Designing a minibinder for beta-hydroxyacyl-ACP dehydratase

The target is beta-hydroxyacyl-ACP dehydratase from unclassified Elusimicrobiota.

Target sequence: MNTLKHDAAAGLKDFASPRKGEIEAVFLFPSELAVFSGHFPGRPIVPGILELEMVRAVMERFTGAALRLVSVEKAKFLREVKPGDRILLSLSFTSSGGRFSVKGKSSVGEEKAAQIELTLESEKVNIP

Starting binder sequence: NAIKFLIIMIELILEFLEQFDLDGDDDSPITFEVSIPPVPFDEDEFKPFIDKKLAKIINAFFYGDEFTFTKKELKKLKKEFKKALKELKAQQ

In silico complex, binder last:
Amino acid sequence: MNTLKHDAAAGLKDFASPRKGEIEAVFLFPSELAVFSGHFPGRPIVPGILELEMVRAVMERFTGAALRLVSVEKAKFLREVKPGDRILLSLSFTSSGGRFSVKGKSSVGEEKAAQIELTLESEKVNIP
Amino acid sequence: NAIKFLIIMIELILEFLEQFDLDGDDDSPITFEVSIPPVPFDEDEFKPFIDKKLAKIINAFFYGDEFTFTKKELKKLKKEFKKALKELKAQQ
Repeated sequence: MNTLKHDAAAGLKDFASPRKGEIEAVFLFPSELAVFSGHFPGRPIVPGILELEMVRAVMERFTGAALRLVSVEKAKFLREVKPGDRILLSLSFTSSGGRFSVKGKSSVGEEKAAQIELTLESEKVNIP
Repeated sequence: NAIKFLIIMIELILEFLEQFDLDGDDDSPITFEVSIPPVPFDEDEFKPFIDKKLAKIINAFFYGDEFTFTKKELKKLKKEFKKALKELKAQQ
């Protein structure tokens, strides 16, 4: 099992689609997750690559399809995210030909944490 | 210890890199942009075990830094990380 994929899915607590092409999701990563194995004492952080995996995890849950990461157009990390932080992730996406163009913004409380733009591709297309 | 920590971090980076189609015609770069200084691990602690260039790239993937990688560069990095991982595991 992929550690990043497993831990991103485990961190996803809830999601909903308030409008077409939009998703709101909540993440929380407990410090016991495998991705935090061997982290420095007193300074565990959610790695940037795990924040990117959050977007894919939400899109897989929403679409019901296995998705792979084709490209990252933007990944801007504005503050540290720590295990135990409640992360709000807001996504907007468009789709064409089995590809999803996704823009995501995450926050912890009222503080912006990340701005992400990436492209996902369906491995088994069941989504129009 | 430092070797075990490096093994875990490299395995996560390789897992992340396996998602990309590095042989495709898509020329989209991977860009990390940081508005707050990253919180790096101490590269000097890892110097005896891993190349300084690779240590900086590990910091970029975990804590963020401004890097843009071409698919060719990612292929090379993937090979370098696999070699480093093999050497680190041999030291355990």

Every structure and binding outcome here is predicted by computation, and none has been measured.

Should I expect Phe16Trp to boost predicted binding? No, expect a decline from the starting design, which remains the parent. Phe16, in the binder's first helix, rests against the target's Ile49, Leu52 and Leu69. With tryptophan there, the complex cannot be modelled reliably. The larger double ring may fit this hydrophobic patch poorly.

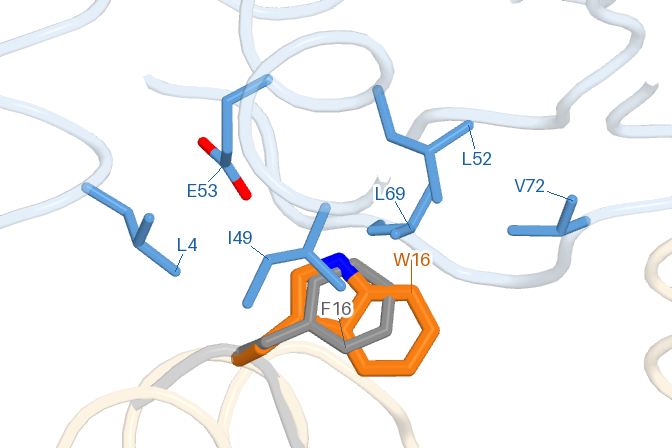
Phe16Trp beside the target's Leu4, Ile49, Leu52, Glu53, Leu69 and Val72, with the old side chain gray, the new one orange and target residues blue. Dashes in these pictures mark polar contacts in a single prediction; the discussion ignores those that don't recur across predictions.

Is Phe5Gln+Phe16Ser a better binder, a worse one, or equivalent? It is predicted to be far worse, and is dropped. In the parent's first helix, Phe5 covers the target's Gly38 and Phe40, while Phe16 meets the hydrophobic patch. The mutant has no dependable placement. Trading both rings for polar groups probably sacrifices buried nonpolar surface, though the two effects cannot be separated.

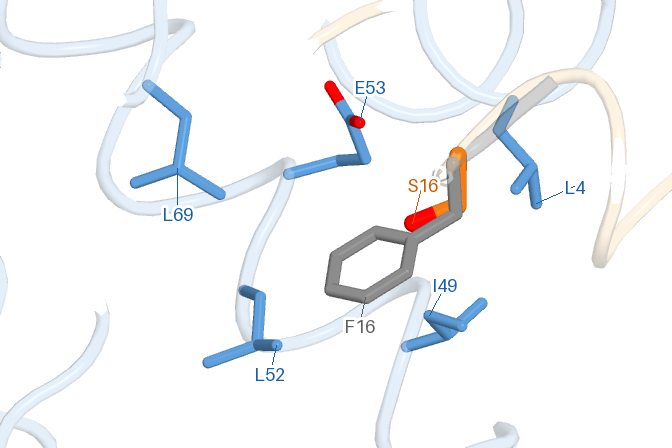
Phe16Ser with the target's Leu4, Ile49, Leu52, Glu53 and Leu69.

Should I prioritize Phe16Met+Phe41Gln+Phe46Thr when choosing which binders to make? No, predicted binding falls steeply, so the parent stays. The binder's Phe41, in a loop, and Phe46, in the second helix, both touch the target's Phe40. Their replacements are polar, and methionine at 16 is hydrophobic but lacks a rigid ring. With no trustworthy model of the complex, any of these losses could be responsible.

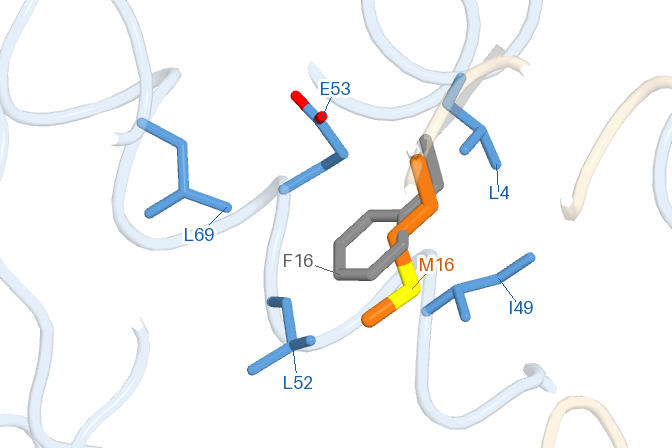
Phe16Met with the target's Leu4, Ile49, Leu52, Glu53 and Leu69.

Does Glu33Gln+Phe46Asp+Phe62Lys undermine what the parent does well? Yes, the prediction is much poorer, and the mutations are discarded. The binder's strand residue Glu33 makes backbone hydrogen bonds with the target's Ala75 and Phe77 and touches Lys76. Binder Phe46 meets the target's Phe40, and Phe62, in the third helix, lies against the target's Pro47 and Ile49. The mutant's position is uncertain. Glutamine could keep the backbone bonds, so charges at the two nonpolar contacts are the likelier cause, though neither is tested alone.

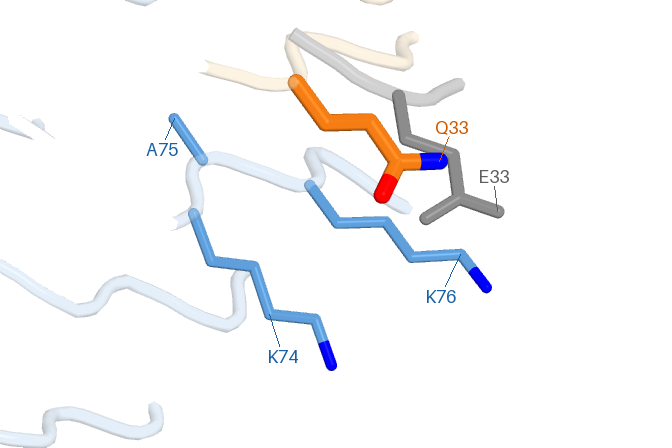
Glu33Gln with the target's Lys74, Ala75 and Lys76.

Should I expect Glu15Gly to strengthen the modelled interaction? No, a decline is likely, and the parent is kept. From the binder's first helix, Glu15 hydrogen-bonds to the backbone of the target's Thr3, Leu4 and Lys5. These begin a helix, where exposed backbone NH groups welcome an acceptor. Glycine offers no such side chain and may also loosen the binder's helix. No reliable binding arrangement emerges.

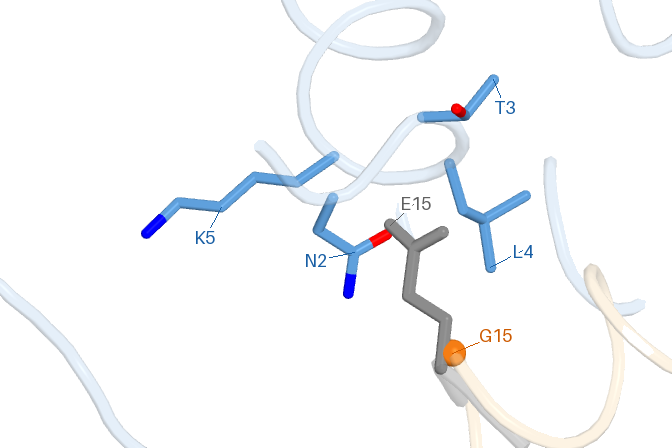
Glu15Gly with the target's Asn2, Thr3, Leu4 and Lys5.

How does Val34Ile compare: better, worse or equivalent? It is equivalent in the prediction, and is not adopted. Either side chain at this binder strand position only grazes the target's Phe77, so the extra carbon seems to add little. Binder Glu15 loses its bond to the target's Lys5 without evident cost.

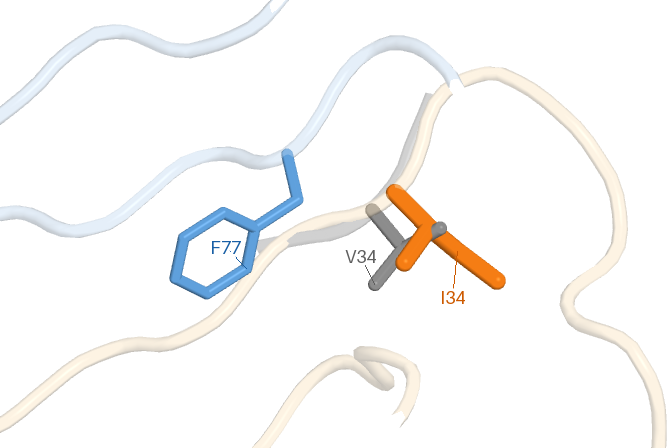
Val34Ile with the target's Phe77.

Does Gln19Leu deserve priority among binders to make? Yes, predicted binding rises, and this becomes the parent. Gln19, in the binder's first helix, hydrogen-bonds to the target's Glu53 and Arg56 and touches Leu69. Leucine gives up those bonds, lies against the target's Lys5 and Leu69, and forms a backbone bond with Leu69. Binder Phe16 now reaches the target's Leu4, while Glu15 rearranges its contacts and Glu33 loses a backbone bond. Extending the hydrophobic cluster appears to be worth more than the exposed polar bonds.

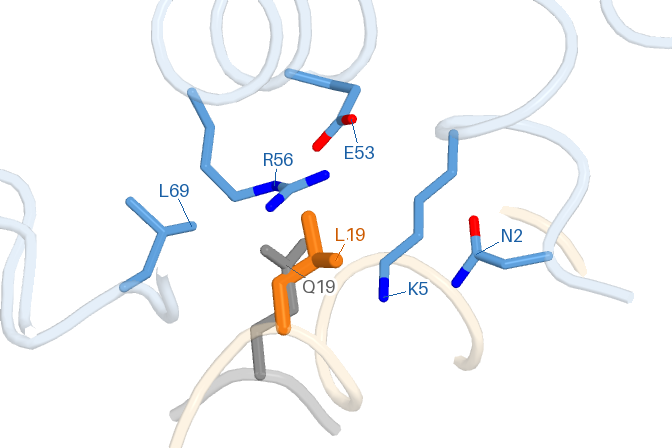
Gln19Leu with the target's Asn2, Lys5, Glu53, Arg56 and Leu69.

Does Phe5Thr+Leu19Thr+Phe32His undercut the parent's strengths? Yes, it is modelled as a weaker binder and is set aside. Binder Thr5 only skims the target's Gly38 and Phe40. Thr19 keeps the backbone bond to the target's Leu69 but loses leucine's side-chain contacts. On the binder's strand, Phe32 rests against the target's Ala75 and Phe77, whereas histidine finds no lasting partner. Binder Asp26 also loses a salt bridge to the target's Arg99. All three replacements are smaller and more polar, and they may share the cost.

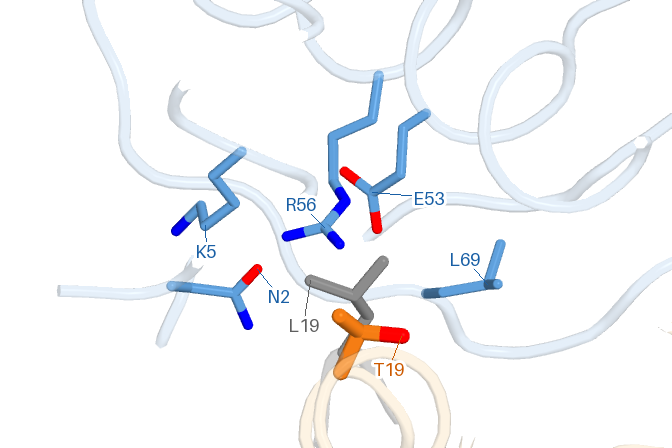
Leu19Thr with the target's Asn2, Lys5, Glu53, Arg56 and Leu69.

Should I expect a boost in predicted binding from Val34Arg+Phe62Met? Yes, a boost is likely, and both mutations enter the parent. Binder Arg34 just brushes the target's Phe77, where this parent's valine has no consistent contact. Met62 retains phenylalanine's contacts with the target's Pro47 and Ile49 and its backbone bond to Gly48, but loses His39. Binder Ile36 gains the target's Leu78, while Tyr63 loses Phe40 and Ile45. Flexible methionine may settle more easily here, but these contacts do not clearly explain the gain or show which mutation earns it.

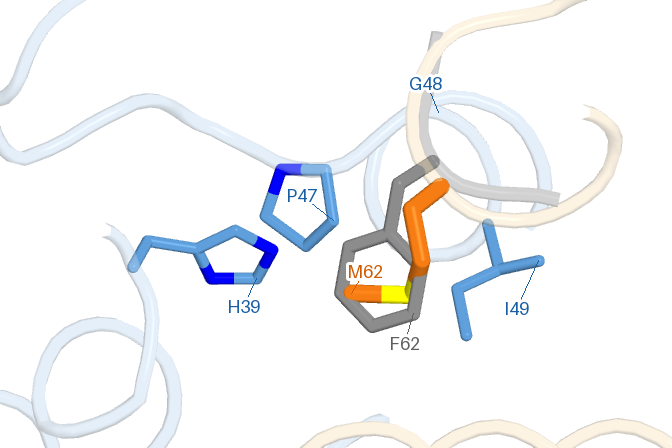
Phe62Met with the target's His39, Pro47, Gly48 and Ile49.

Is Glu18Asp better, worse or equivalent? The prediction is about the same, so the parent stands. Neither residue at this position in the binder's first helix keeps contact with the target, and the charge is unchanged.

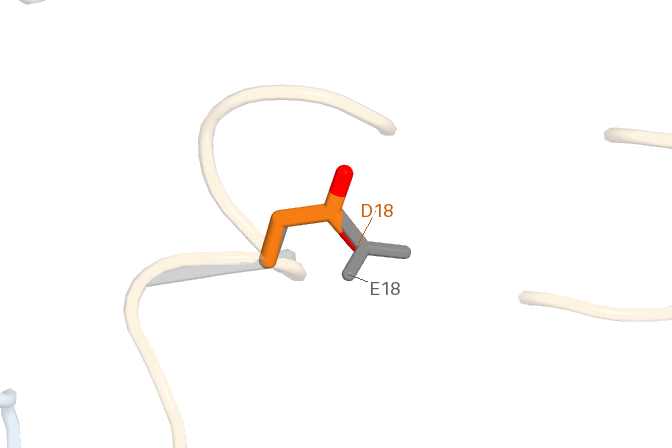
Glu18Asp, with no target residue near enough to draw.

Should Leu19Ile+Ser35Arg move up the queue of binders to make? No, computed binding falls, and the pair is rejected. Binder Ile19 keeps the contact and backbone bond with the target's Leu69 but no longer reaches Arg56. In a binder loop, Arg35 leans on the target's Phe77, which serine only grazes. Binder Ile36 loses the target's Leu78, and Asp21 comes near the like-charged Glu121. Like threonine, isoleucine branches close to the backbone, which may suit position 19 poorly, but neither is tested alone.

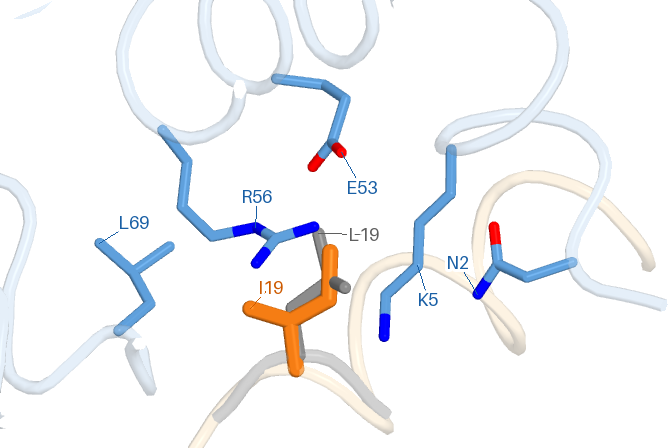
Leu19Ile with the target's Asn2, Lys5, Glu53, Arg56 and Leu69.

Does Phe5Trp+Glu15Asp+Asp21Asn undermine what the parent does well? No, it is predicted to build on it, and becomes the new parent. Binder Trp5 spreads across the target's Val35, Ser37, Gly38 and His39, where phenylalanine meets only Gly38. The shorter Asp15 touches less of the target's Thr3 but still bonds to the backbone of Thr3 and Leu4. In a binder loop, Asn21 gives up a salt bridge to the target's Arg68, while its neighbour Phe20 gains a backbone bond to that residue. Broader coverage may help, as may removing a negative charge near the target's Glu121, but this step isolates neither.

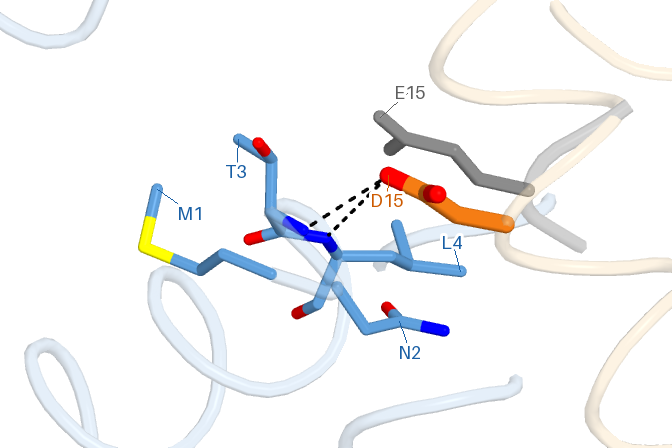
Glu15Asp with the target's Met1, Asn2, Thr3 and Leu4.

Should I expect Asp15Tyr to improve predicted binding? No, expect a large decline, leaving the parent in place. The binder's tyrosine lies against the target's Thr3, Leu4 and Lys5, but aspartate's hydrogen bonds to Asn2, Thr3 and Leu4 all disappear. Together with the glycine result, this suggests that capping the start of the target's helix matters more than simply covering it.

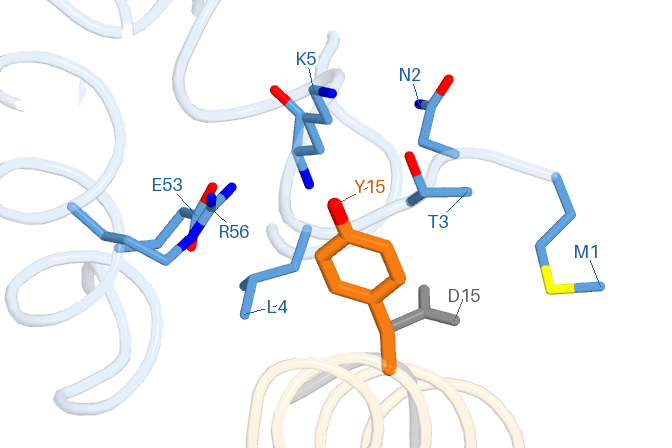
Asp15Tyr with the target's Met1, Asn2, Thr3, Leu4, Lys5, Glu53 and Arg56.

Would Asp15Asn+Ser28Gln be better, worse or equivalent? It is modelled as equivalent, and is not retained. Binder Asn15 reproduces aspartate's hydrogen bonds, suggesting that the cap needs an acceptor more than a negative charge. At binder loop position 28, serine and glutamine both only skim the target around Ser71. Binder Glu18 gains a bond to the target's Asn2, while Leu19 loses its side-chain contact with Leu69.

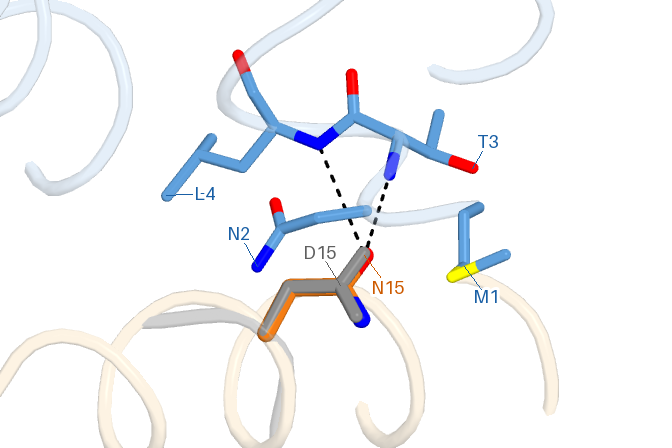
Asp15Asn with the target's Met1, Asn2, Thr3 and Leu4.

Should I prioritize Thr31Val? There is no particular reason to, since predicted binding is essentially unchanged, and the parent keeps threonine. On the binder's strand, valine preserves the backbone bond to the target's Val72 and adds one to Ala75. The two side chains have similar shapes and both suit strands, but the extra bond brings no clear benefit.

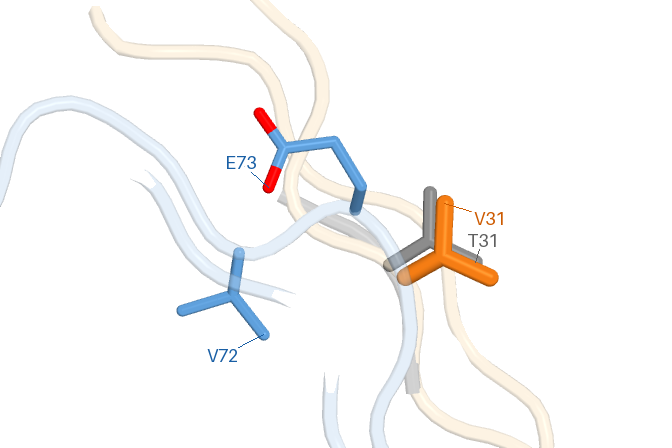
Thr31Val with the target's Val72 and Glu73.

Does Pro29Gly+Thr31Val erode the parent's strengths? No, the prediction improves, and both mutations join the parent. Pro29, in the binder's strand, only brushes the target's Ser71 and Val72, whereas glycine makes a backbone bond with Val72. Binder Val31 bonds to the target's Val72 and Ala75 and touches Glu73. Binder Ser28 gains a bond to the target's Val70, and Phe32 trades Leu52 for Phe77. Since Thr31Val alone changes little, Gly29 probably drives the gain, by itself or with valine. Proline lacks a backbone NH, so replacing it may let the strands pair further.

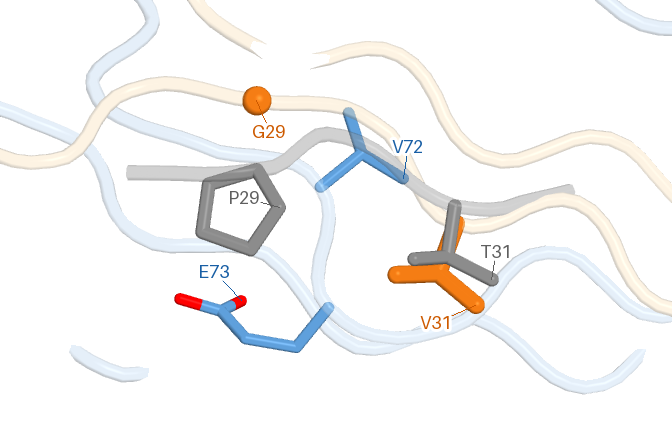
Pro29Gly+Thr31Val with the target's Val72 and Glu73.

Should I expect Trp5Ile+Val39Glu to boost modelled binding? No, expect little change, and the parent carries on. Binder Ile5 keeps the target's Gly38 but loses His39. In a binder loop, Glu39 exchanges valine's contacts with the target's Phe40, Ile45 and Glu80 for a salt bridge to Arg43. That bridge may offset the lost contacts, or both positions may simply be tolerant.

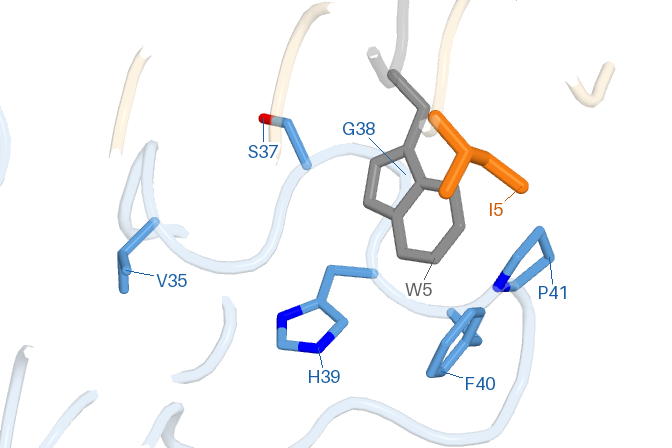
Trp5Ile with the target's Val35, Ser37, Gly38, His39, Phe40 and Pro41.

Is Phe16Ile a better binder, a worse one, or equivalent? It is predicted to be far worse, and is discarded. The binder's isoleucine still touches the target's Leu4, Ile49 and Leu69 but falls short of Leu52, and binder Ser28 loses its bond to the target's Val70. Hydrophobicity alone is evidently insufficient. Since the larger tryptophan also fares poorly, this patch seems to need phenylalanine's size and shape.

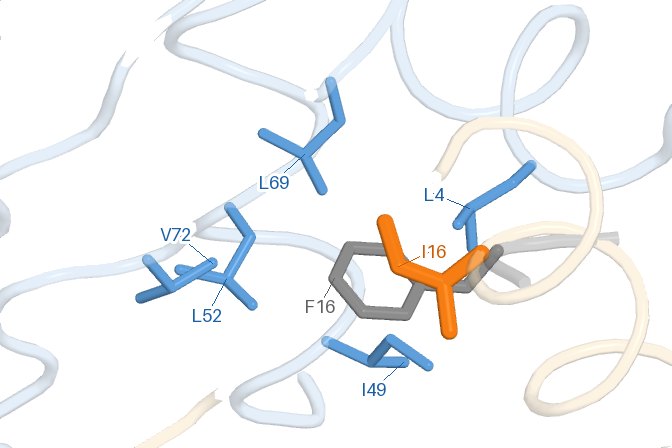
Phe16Ile with the target's Leu4, Ile49, Leu52, Leu69 and Val72.

The best design overall carries Phe5Trp+Glu15Asp+Gln19Leu+Asp21Asn+Pro29Gly+Thr31Val+Val34Arg+Phe62Met. It is predicted to bind far better than the starting design, and its interface is modelled with confidence.

Final binder sequence: NAIKWLIIMIELILDFLELFNLDGDDDSGIVFERSIPPVPFDEDEFKPFIDKKLAKIINAFMYGDEFTFTKKELKKLKKEFKKALKELKAQQ

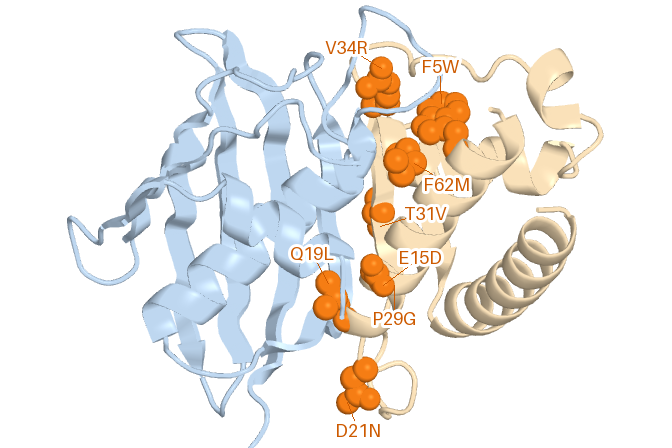
The whole final complex, with the target pale blue, the binder pale orange and the side chains that differ from the start shown as orange spheres.

For this target, the predictions favor a closely fitted hydrophobic centre, with binder Phe16 against the target's Leu4, Ile49, Leu52 and Leu69, and Leu19 beside it. At binder position 15 they favor a hydrogen-bond acceptor, such as aspartate or asparagine, to cap the target's first helix. They also favor a binder strand that pairs with the target's backbone at Val72 and Ala75, with glycine rather than proline at 29.

Around that centre, the favored designs keep nonpolar side chains at binder positions 5, 32 and 62, facing the target's Gly38, Phe77 and Pro47 respectively, although the evidence comes from combined mutations. Binder positions 18 and 34 appear more forgiving. The predictions argue against replacing Phe16 or putting glycine or tyrosine at 15 and, less firmly, against threonine or isoleucine at 19 and polar or charged groups in place of the binder's other interface phenylalanines.